A leucine on one strand of the target, the microcin J25-processing protein McjB C-terminal domain-containing protein from Thermobacillus, offers a hydrophobic foothold in a site bordered by arginines. The binder is an 84-residue helical miniprotein. All structures and binding effects described here are computed, not measured.

Target sequence: MPGLSRASARASRAVRLLLDRPDTAALLAEAWLSLAWSRLLLLFPFRRIAPMIGIPRSETEWREHPRELAQQIDRIADAVRIASRIAWWECKCLVRALAVIRMLKRRGIEYTLYLGTGRDEAGRLAAHAWLRSGSRFITGAEERNRFTVVGMYAAFGRSLDGS

Starting binder: MSREEARRLLIDAFEAALRDELAAILLEAEIEELAREDPGFLRRVARAIRSNPRARRLFREFLRKRGGQPKFRDFWKVLREALR

Predicted starting complex, target first:
């Protein structure tokens, strides 16, 4: 059963890296709290939380971010991914996407959330959520080709144009 | 769409909604939109559920699993009333 053992070992290593680098520790703590916040938000009907996510039926421009911004986004995505493995509640694609969104919003960074329907590997009807900022997909993107977009929510941010 | 195709899609949608919260959220949104566009839509959904033992079982399981959740309360209230 090496896959399960390997996943547990990666989680332990992540905690040790957290303790060794204070800036990483703060980011991971924020990610963990953002996952908790996202779980709580999903107690409410989606129509009530959707305005907090973004403008419906809207998409941000496909443009390349400056290197520093792209690296910041990658660190946020990694922190959420790591924190999701040590959270004791389910952190599926929507919970993780909302957590990243909270962290991006706090920094004024633009994004587009996609919601789609399609078929999973077993051919069963399924739904998926994935997130993009600029030309970079942040979370949930690997499987997106199997899904048809049925909803889009965009936030245009403040950091790139000084608005 | 044939009655059989519609029934199969309904069953598939409820099964997805049982497996996954995002699928449940999207199912609720789709039913609300279709009900707004077509005044008889909810009655047809209710009839389809009542007429199929598998659909009734899935609907009952969905109510047990998610019917107490606040975010789905209004959705299932409408469907319960349509089933009377």
């Amino acid at each position: 059963m090496p896959g399960l053992s390997r996943a547990s070992a990666r989680a332990s290593r992540a905690v040790r890296l957290l303790l060794d680098r204070p800036d990483t520790a703060a980011l991971l703590a924020e990610a963990w709290l953002s996952l908790a916040w996202s779980r709580l938000l999903l107690l409410f009907p989606f129509r009530r939380i959707a305005p907090m996510i973004g403008i419906p039926r809207s998409e941000t421009e496909w443009r390349e971010h400056p290197r520093e911004l792209a690296q910041q986004i990658d660190r946020i995505a990694d922190a959420v991914r790591i924190a999701s493995r040590i959270a004791w509640w389910e952190c599926k694609c929507l919970v993780r996407a909302l957590a990243v969104i909270r962290m991006l919003k706090r920094r004024g960074i633009e994004y587009t959330l996609y919601l789609g329907t399609g078929r999973d590997e077993a051919g069963r009807l399924a739904a998926h959520a994935w997130l993009r900022s600029g030309s970079r997909f942040i979370t949930g993107a690997e499987e997106r080709n199997r899904f048809t977009v049925v909803g889009m929510y965009a936030a245009f941010g403040r950091s790139l144009d000084g608005s | 769409m044939s009655r059989e195709e519609a029934r199969r899609l309904l069953i598939d949608a409820f099964e997805a909604a049982l497996r996954d919260e995002l699928a449940a959220i999207l199912l609720e949104a789709e039913i609300e939109e279709l009900a707004r566009e077509d005044p008889g839509f909810l009655r047809r959904v209710a009839r389809a559920i009542r007429s199929n033992p598998r659909a009734r079982r899935l609907f009952r399981e969905f109510l047990r699993k998610r019917g107490g959740q606040p975010k789905f309360r209004d959705f299932w209230k409408v469907l319960r009333e349509a089933l009377r």

That leucine is Leu125, and the binder's first helix covers it. Helix 2 lays nonpolar side chains against target Phe46, Ala127 to Ala129 and Val150, while a later binder loop meets target Leu42 to Pro45. Each design mutates the parent, the best binder so far, and is compared with it.

What do Val45Ala + Asp74Ser do in helices 3 and 5?

Result: The pair is predicted to be tolerated, without gain, so the parent stays. Neither valine nor alanine at 45 holds a contact with the target, and Ser74 gives up only a glancing touch on target Arg47.

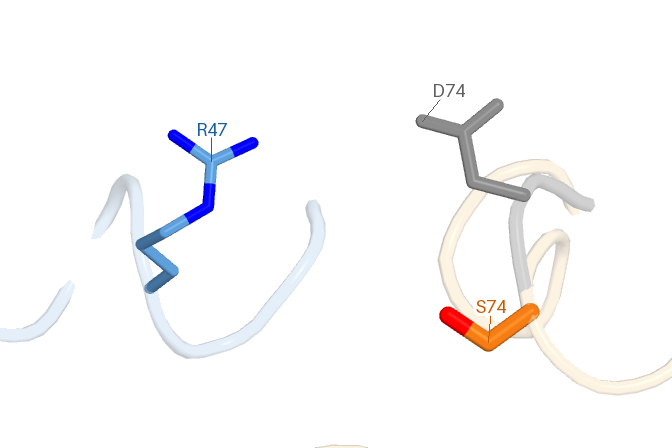
Asp74Ser near target Arg47, with the old side chain gray, the new one orange and target residues blue. Each close-up shows one of several predicted models, with close polar atoms joined by dashes; the discussion ignores those that don't recur across predictions.

How does the binder respond to Arg19Leu + Glu28Tyr?

Result: It is predicted to bind more weakly. In helix 1, Arg19 lies against target Arg124, despite their shared charge, and hydrogen-bonds to the target's Leu125 backbone. Leucine's side chain cannot make that bond. Tyr28, in helix 2, loses the salt bridge to target Arg47, so either loss could be responsible.

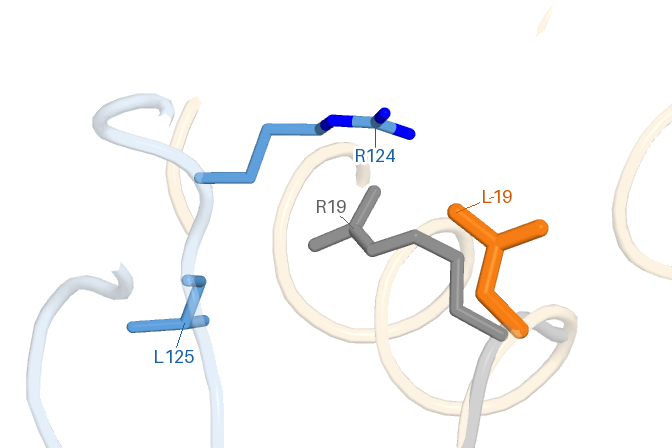
Arg19Leu beside target Arg124 and Leu125.

What happens with Glu21Gly + Leu22Phe + Ile25Phe in helix 2?

Result: The modelled interaction gets far weaker. Both rings reach additional target residues, including Leu94, but Gly21 loses the salt bridge to target Arg39. Glycine may also loosen the helix, and the larger rings may fit poorly despite touching more surface.

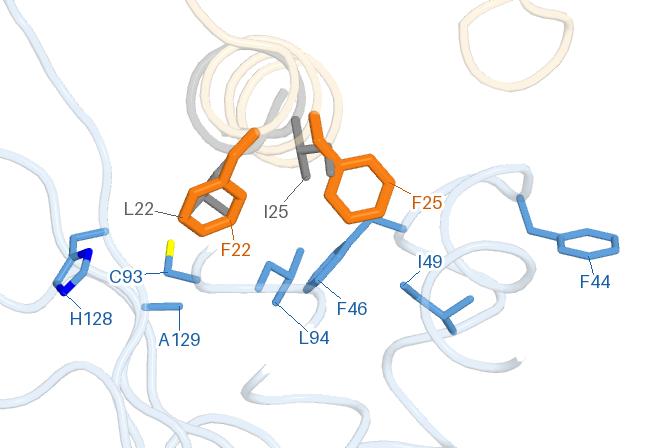
Leu22Phe + Ile25Phe among target residues including Phe46, Leu94 and His128.

Does Leu27Met + Pro70Arg + Lys71Arg change anything?

Result: The prediction is about level, and the parent is kept. In the binder's loop, Arg71 preserves lysine's hydrogen bond to the target's Leu42 backbone and its contact with Pro45, though not the packing against Leu43 and Phe44. Neither Met27 nor Arg70 settles against the target.

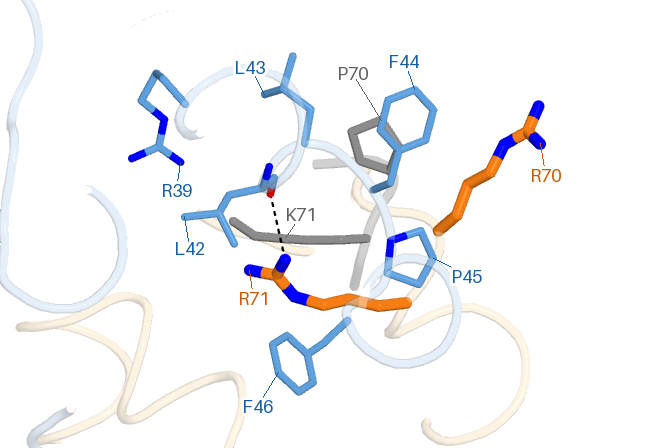
Lys71Arg + Pro70Arg near target Arg39 and Leu42 to Phe46.

What is the effect of Ala13Leu + Leu79Glu?

Result: These mutations are predicted to be tolerated but are not carried forward. Leu13, in helix 1, rests on target Leu125, which alanine only grazed, while binder Asp12 loses its salt bridge to target Arg119. The two changes may offset each other. Position 79, in helix 5, stays out of the interface.

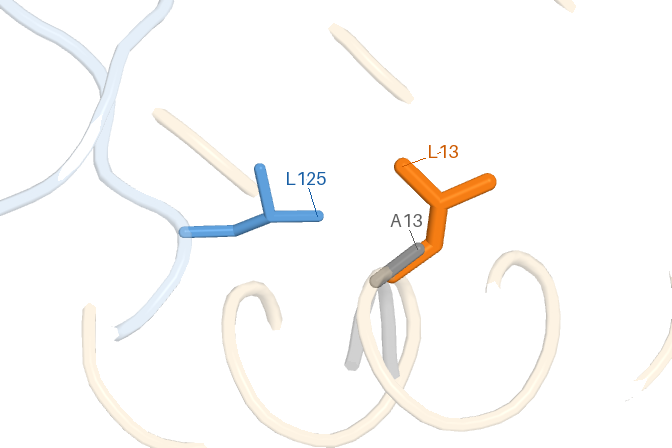
Ala13Leu next to target Leu125.

How does Asp20Pro + Leu26Val + Asp74Asn compare with the parent?

Result: It comes out far behind in the prediction, with no reliable placement on the target. Valine may be too short to replace Leu26 against target Val150, and proline may distort the loop before helix 2. Both replaced aspartates had only marginal contacts.

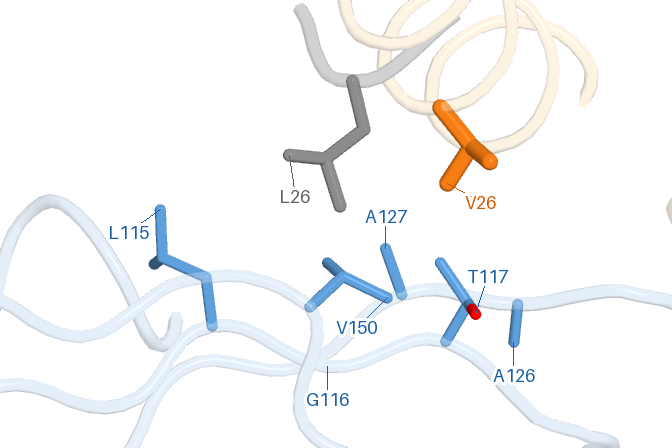
Leu26Val overlaid on the parent's pose, with target residues including Leu115 and Val150.

What follows from Arg19Lys + Glu21Asp + Lys71Leu?

Result: This design is predicted to bind far more weakly. Asp21 still pairs with target Arg39. Lys19 gains a backbone hydrogen bond to target Lys92 but loses the bond to target Leu125, and Leu71 gives up lysine's hold on target Leu42 to Pro45. Losing those original backbone bonds is a plausible cause.

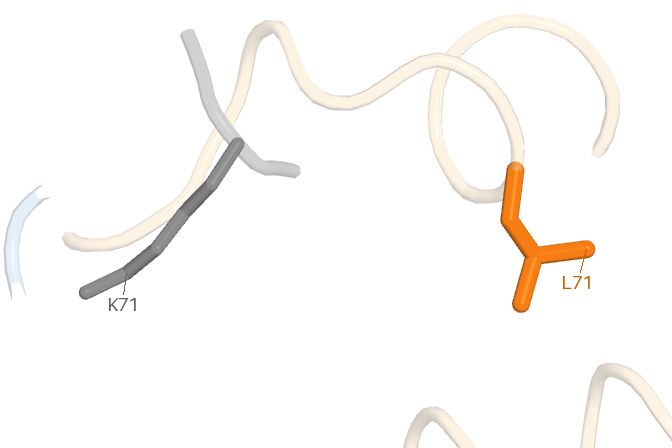
Lys71Leu, with the parent overlaid on the new pose and no target residue near enough to draw.

Where does Ala13Val + Asp74Glu leave the binder?

Result: The modelled interaction is essentially unchanged, so the parent stands. Valine, like alanine, only skims target Leu125. Glu74 makes no lasting contact, even though its charge would suit target Arg47.

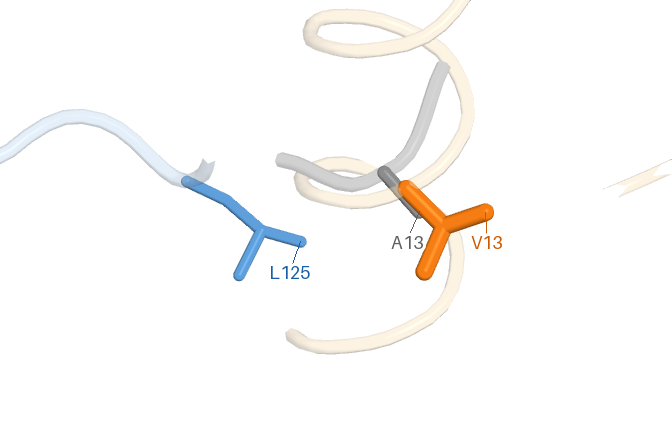
Ala13Val beside target Leu125.

What about Asp12Gln + Leu26Tyr + Lys71Val?

Result: The combination is predicted to be severely damaging, and its bound arrangement is uncertain. Neutral glutamine cannot form a salt bridge with target Arg119, valine's side chain cannot hydrogen-bond to target Leu42, and tyrosine may crowd target Val150. Any of these could contribute.

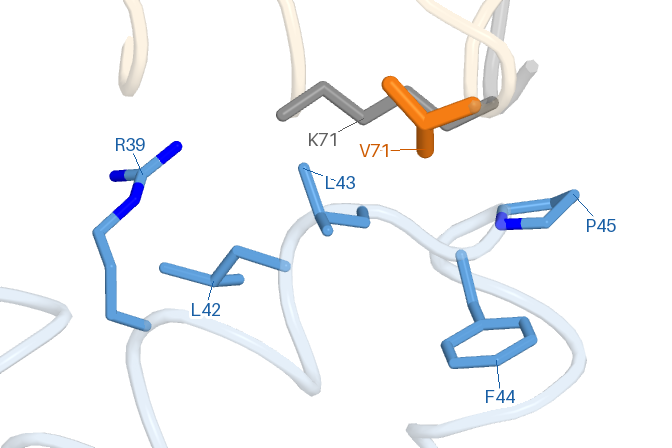
Lys71Val with target Arg39 and Leu42 to Pro45.

How does helix 2 take Leu22Tyr + Ile25Trp + Leu26Phe?

Result: Predicted binding is much weaker, and no trustworthy complex emerges. The original aliphatic side chains meet the target's strands and its Phe46. Adding three aromatic rings together may keep the helix from seating there.

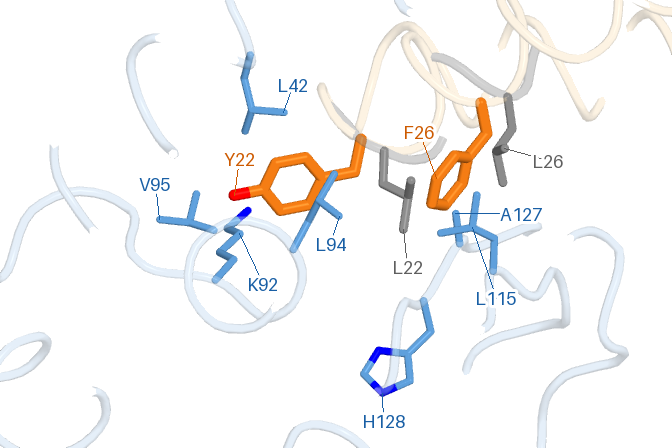
Leu22Tyr + Leu26Phe with target residues including Leu94, Leu115 and Ala127.

What comes of Arg19His + Leu22Gly + Leu26Glu?

Result: The design falls far behind in the prediction and cannot be positioned with confidence. Glycine removes the side chain that covered target Ala127 to Ala129, glutamate would bring a charge to nonpolar target Val150, and histidine may not reach the backbone that Arg19 bonded.

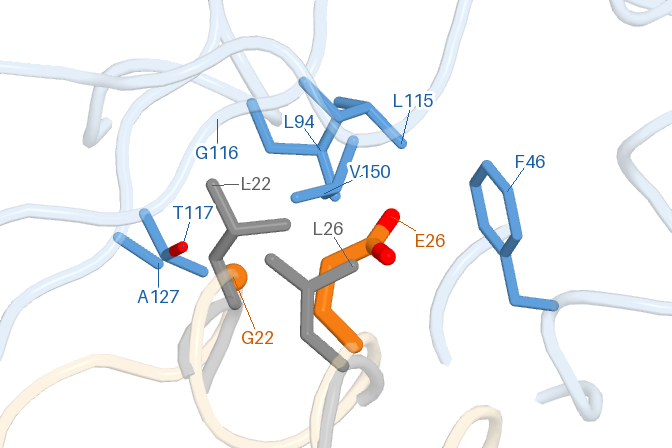
Leu26Glu + Leu22Gly overlaid on the parent's pose, with target residues including Leu115, Ala127 and Val150.

What do Asp20Asn + Glu21Pro do at the start of helix 2?

Result: The modelled interaction gets much weaker, leaving the new contacts unknown. Proline cannot replace glutamate's salt bridge to target Arg39. The mutations may also reshape the turn between the first two helices.

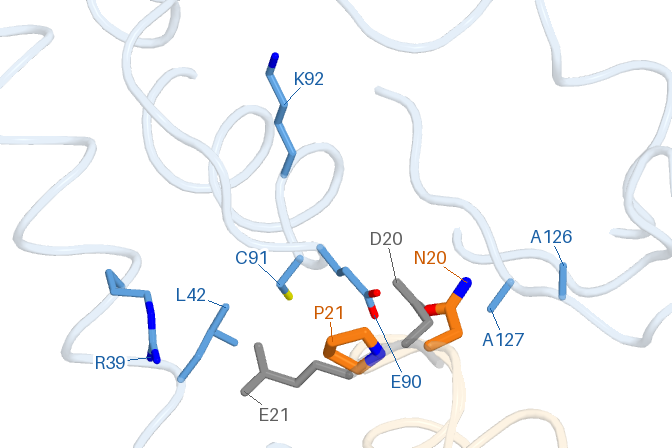
Asp20Asn + Glu21Pro near target residues including Arg39, Lys92 and Ala127.

How does Asp12Phe + Arg19Val + Leu26Ser fare?

Result: It is predicted to be highly damaging, with no dependable binding geometry. Helix 1 loses the side chains that bonded to target Arg119 and Leu125, and small, polar serine is probably a poor partner for target Val150.

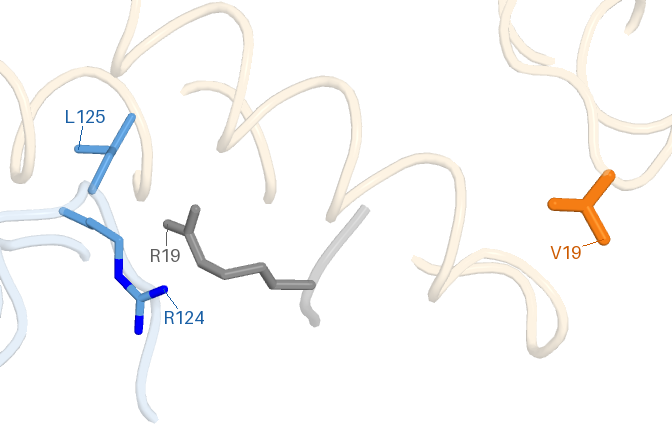
Arg19Val overlaid on the parent's pose, beside target Arg124 and Leu125.

What happens with Leu9Tyr + Lys71Gln?

Result: This design is predicted to bind more tightly and becomes the parent. In helix 1, Tyr9 reaches target Leu125, where leucine had no stable contact. Gln71 lies against target Leu43 and Phe44, with a hydrogen bond between its own backbone and that of Leu43. Being neutral, it also removes a positive charge near target Arg39. Added packing, reduced repulsion or both may explain the gain.

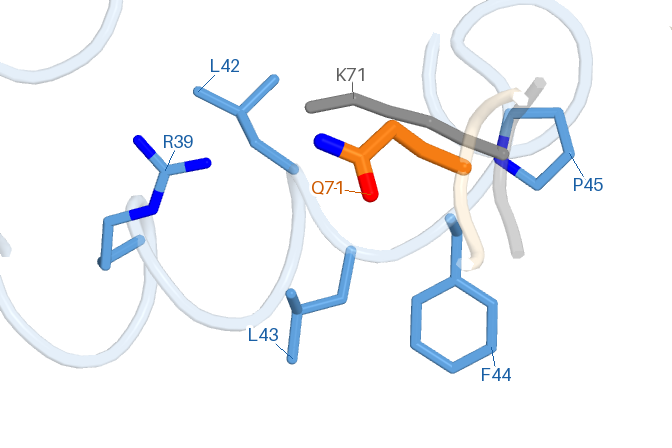
Lys71Gln with target Arg39 and Leu42 to Pro45.

What is the effect of Arg7Glu + Asp12Glu + Ala55Leu on this parent?

Result: The design comes out ahead in the prediction, and all three mutations are carried forward. The contacts do not explain why. Glu12 keeps aspartate's salt bridge to target Arg119 and its packing against target Leu125, while positions 7 and 55, in helices 1 and 4, remain out of contact. A longer reach at 12 or a more negative binder might suit this arginine-rich site.

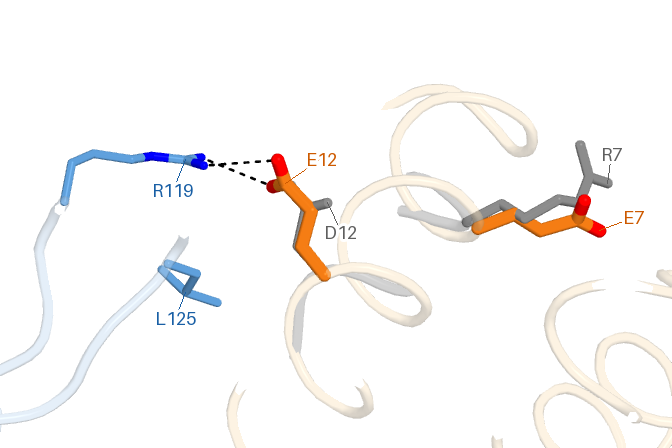
Asp12Glu + Arg7Glu with target Arg119 and Leu125.

How does the binder respond to Arg19Met + Glu21Met + Leu22Trp?

Result: It is predicted to bind far more weakly, with no clear placement, so the parent stays. Methionines cannot reproduce the polar side-chain bonds to target Leu125 and Arg39, and tryptophan may be too bulky against target Ala127 to Ala129.

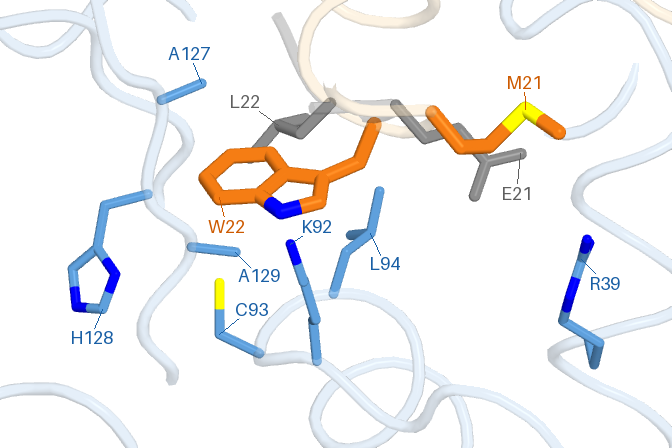
Leu22Trp + Glu21Met near target residues including Arg39, Leu94 and Ala127 to Ala129.

The best design overall carries Arg7Glu + Leu9Tyr + Asp12Glu + Ala55Leu + Lys71Gln. It is predicted to bind more tightly than the starting binder, and its interface is modelled with confidence.

Final binder: MSREEAERYLIEAFEAALRDELAAILLEAEIEELAREDPGFLRRVARAIRSNPRLRRLFREFLRKRGGQPQFRDFWKVLREALR

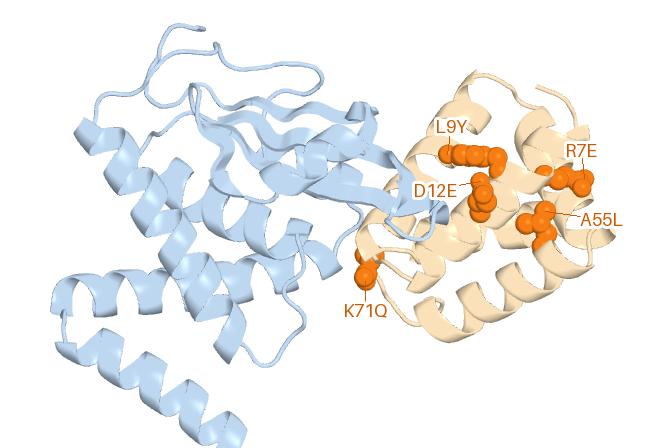
The whole final complex, with the target pale blue, the binder pale orange and side chains that differ from the start as orange spheres.

The predictions favor a binder that surrounds target Leu125 using Tyr9, Glu12 and Ala16, with the acid at 12 also meeting target Arg119 and with Arg19 bonding to the Leu125 backbone. On helix 2, they favor Glu21 opposite target Arg39 and medium-sized aliphatic side chains on the nonpolar surface: Leu22 on target Ala127 to Ala129, Ile25 on target Phe46, and Leu26 on target Leu115 and Val150. At binder position 71, they favor a hydrogen-bond donor for the target's Leu42 backbone, which glutamine supplies in the final model without bringing a positive charge near target Arg39.

Because mutations always came in groups, warnings about single positions are inferences. The predictions argue against replacing the binder's Arg19, removing the acid at 21, putting aromatic rings at 22, 25 or 26, shrinking or charging the leucines at 22 and 26, and placing a purely nonpolar side chain at 71.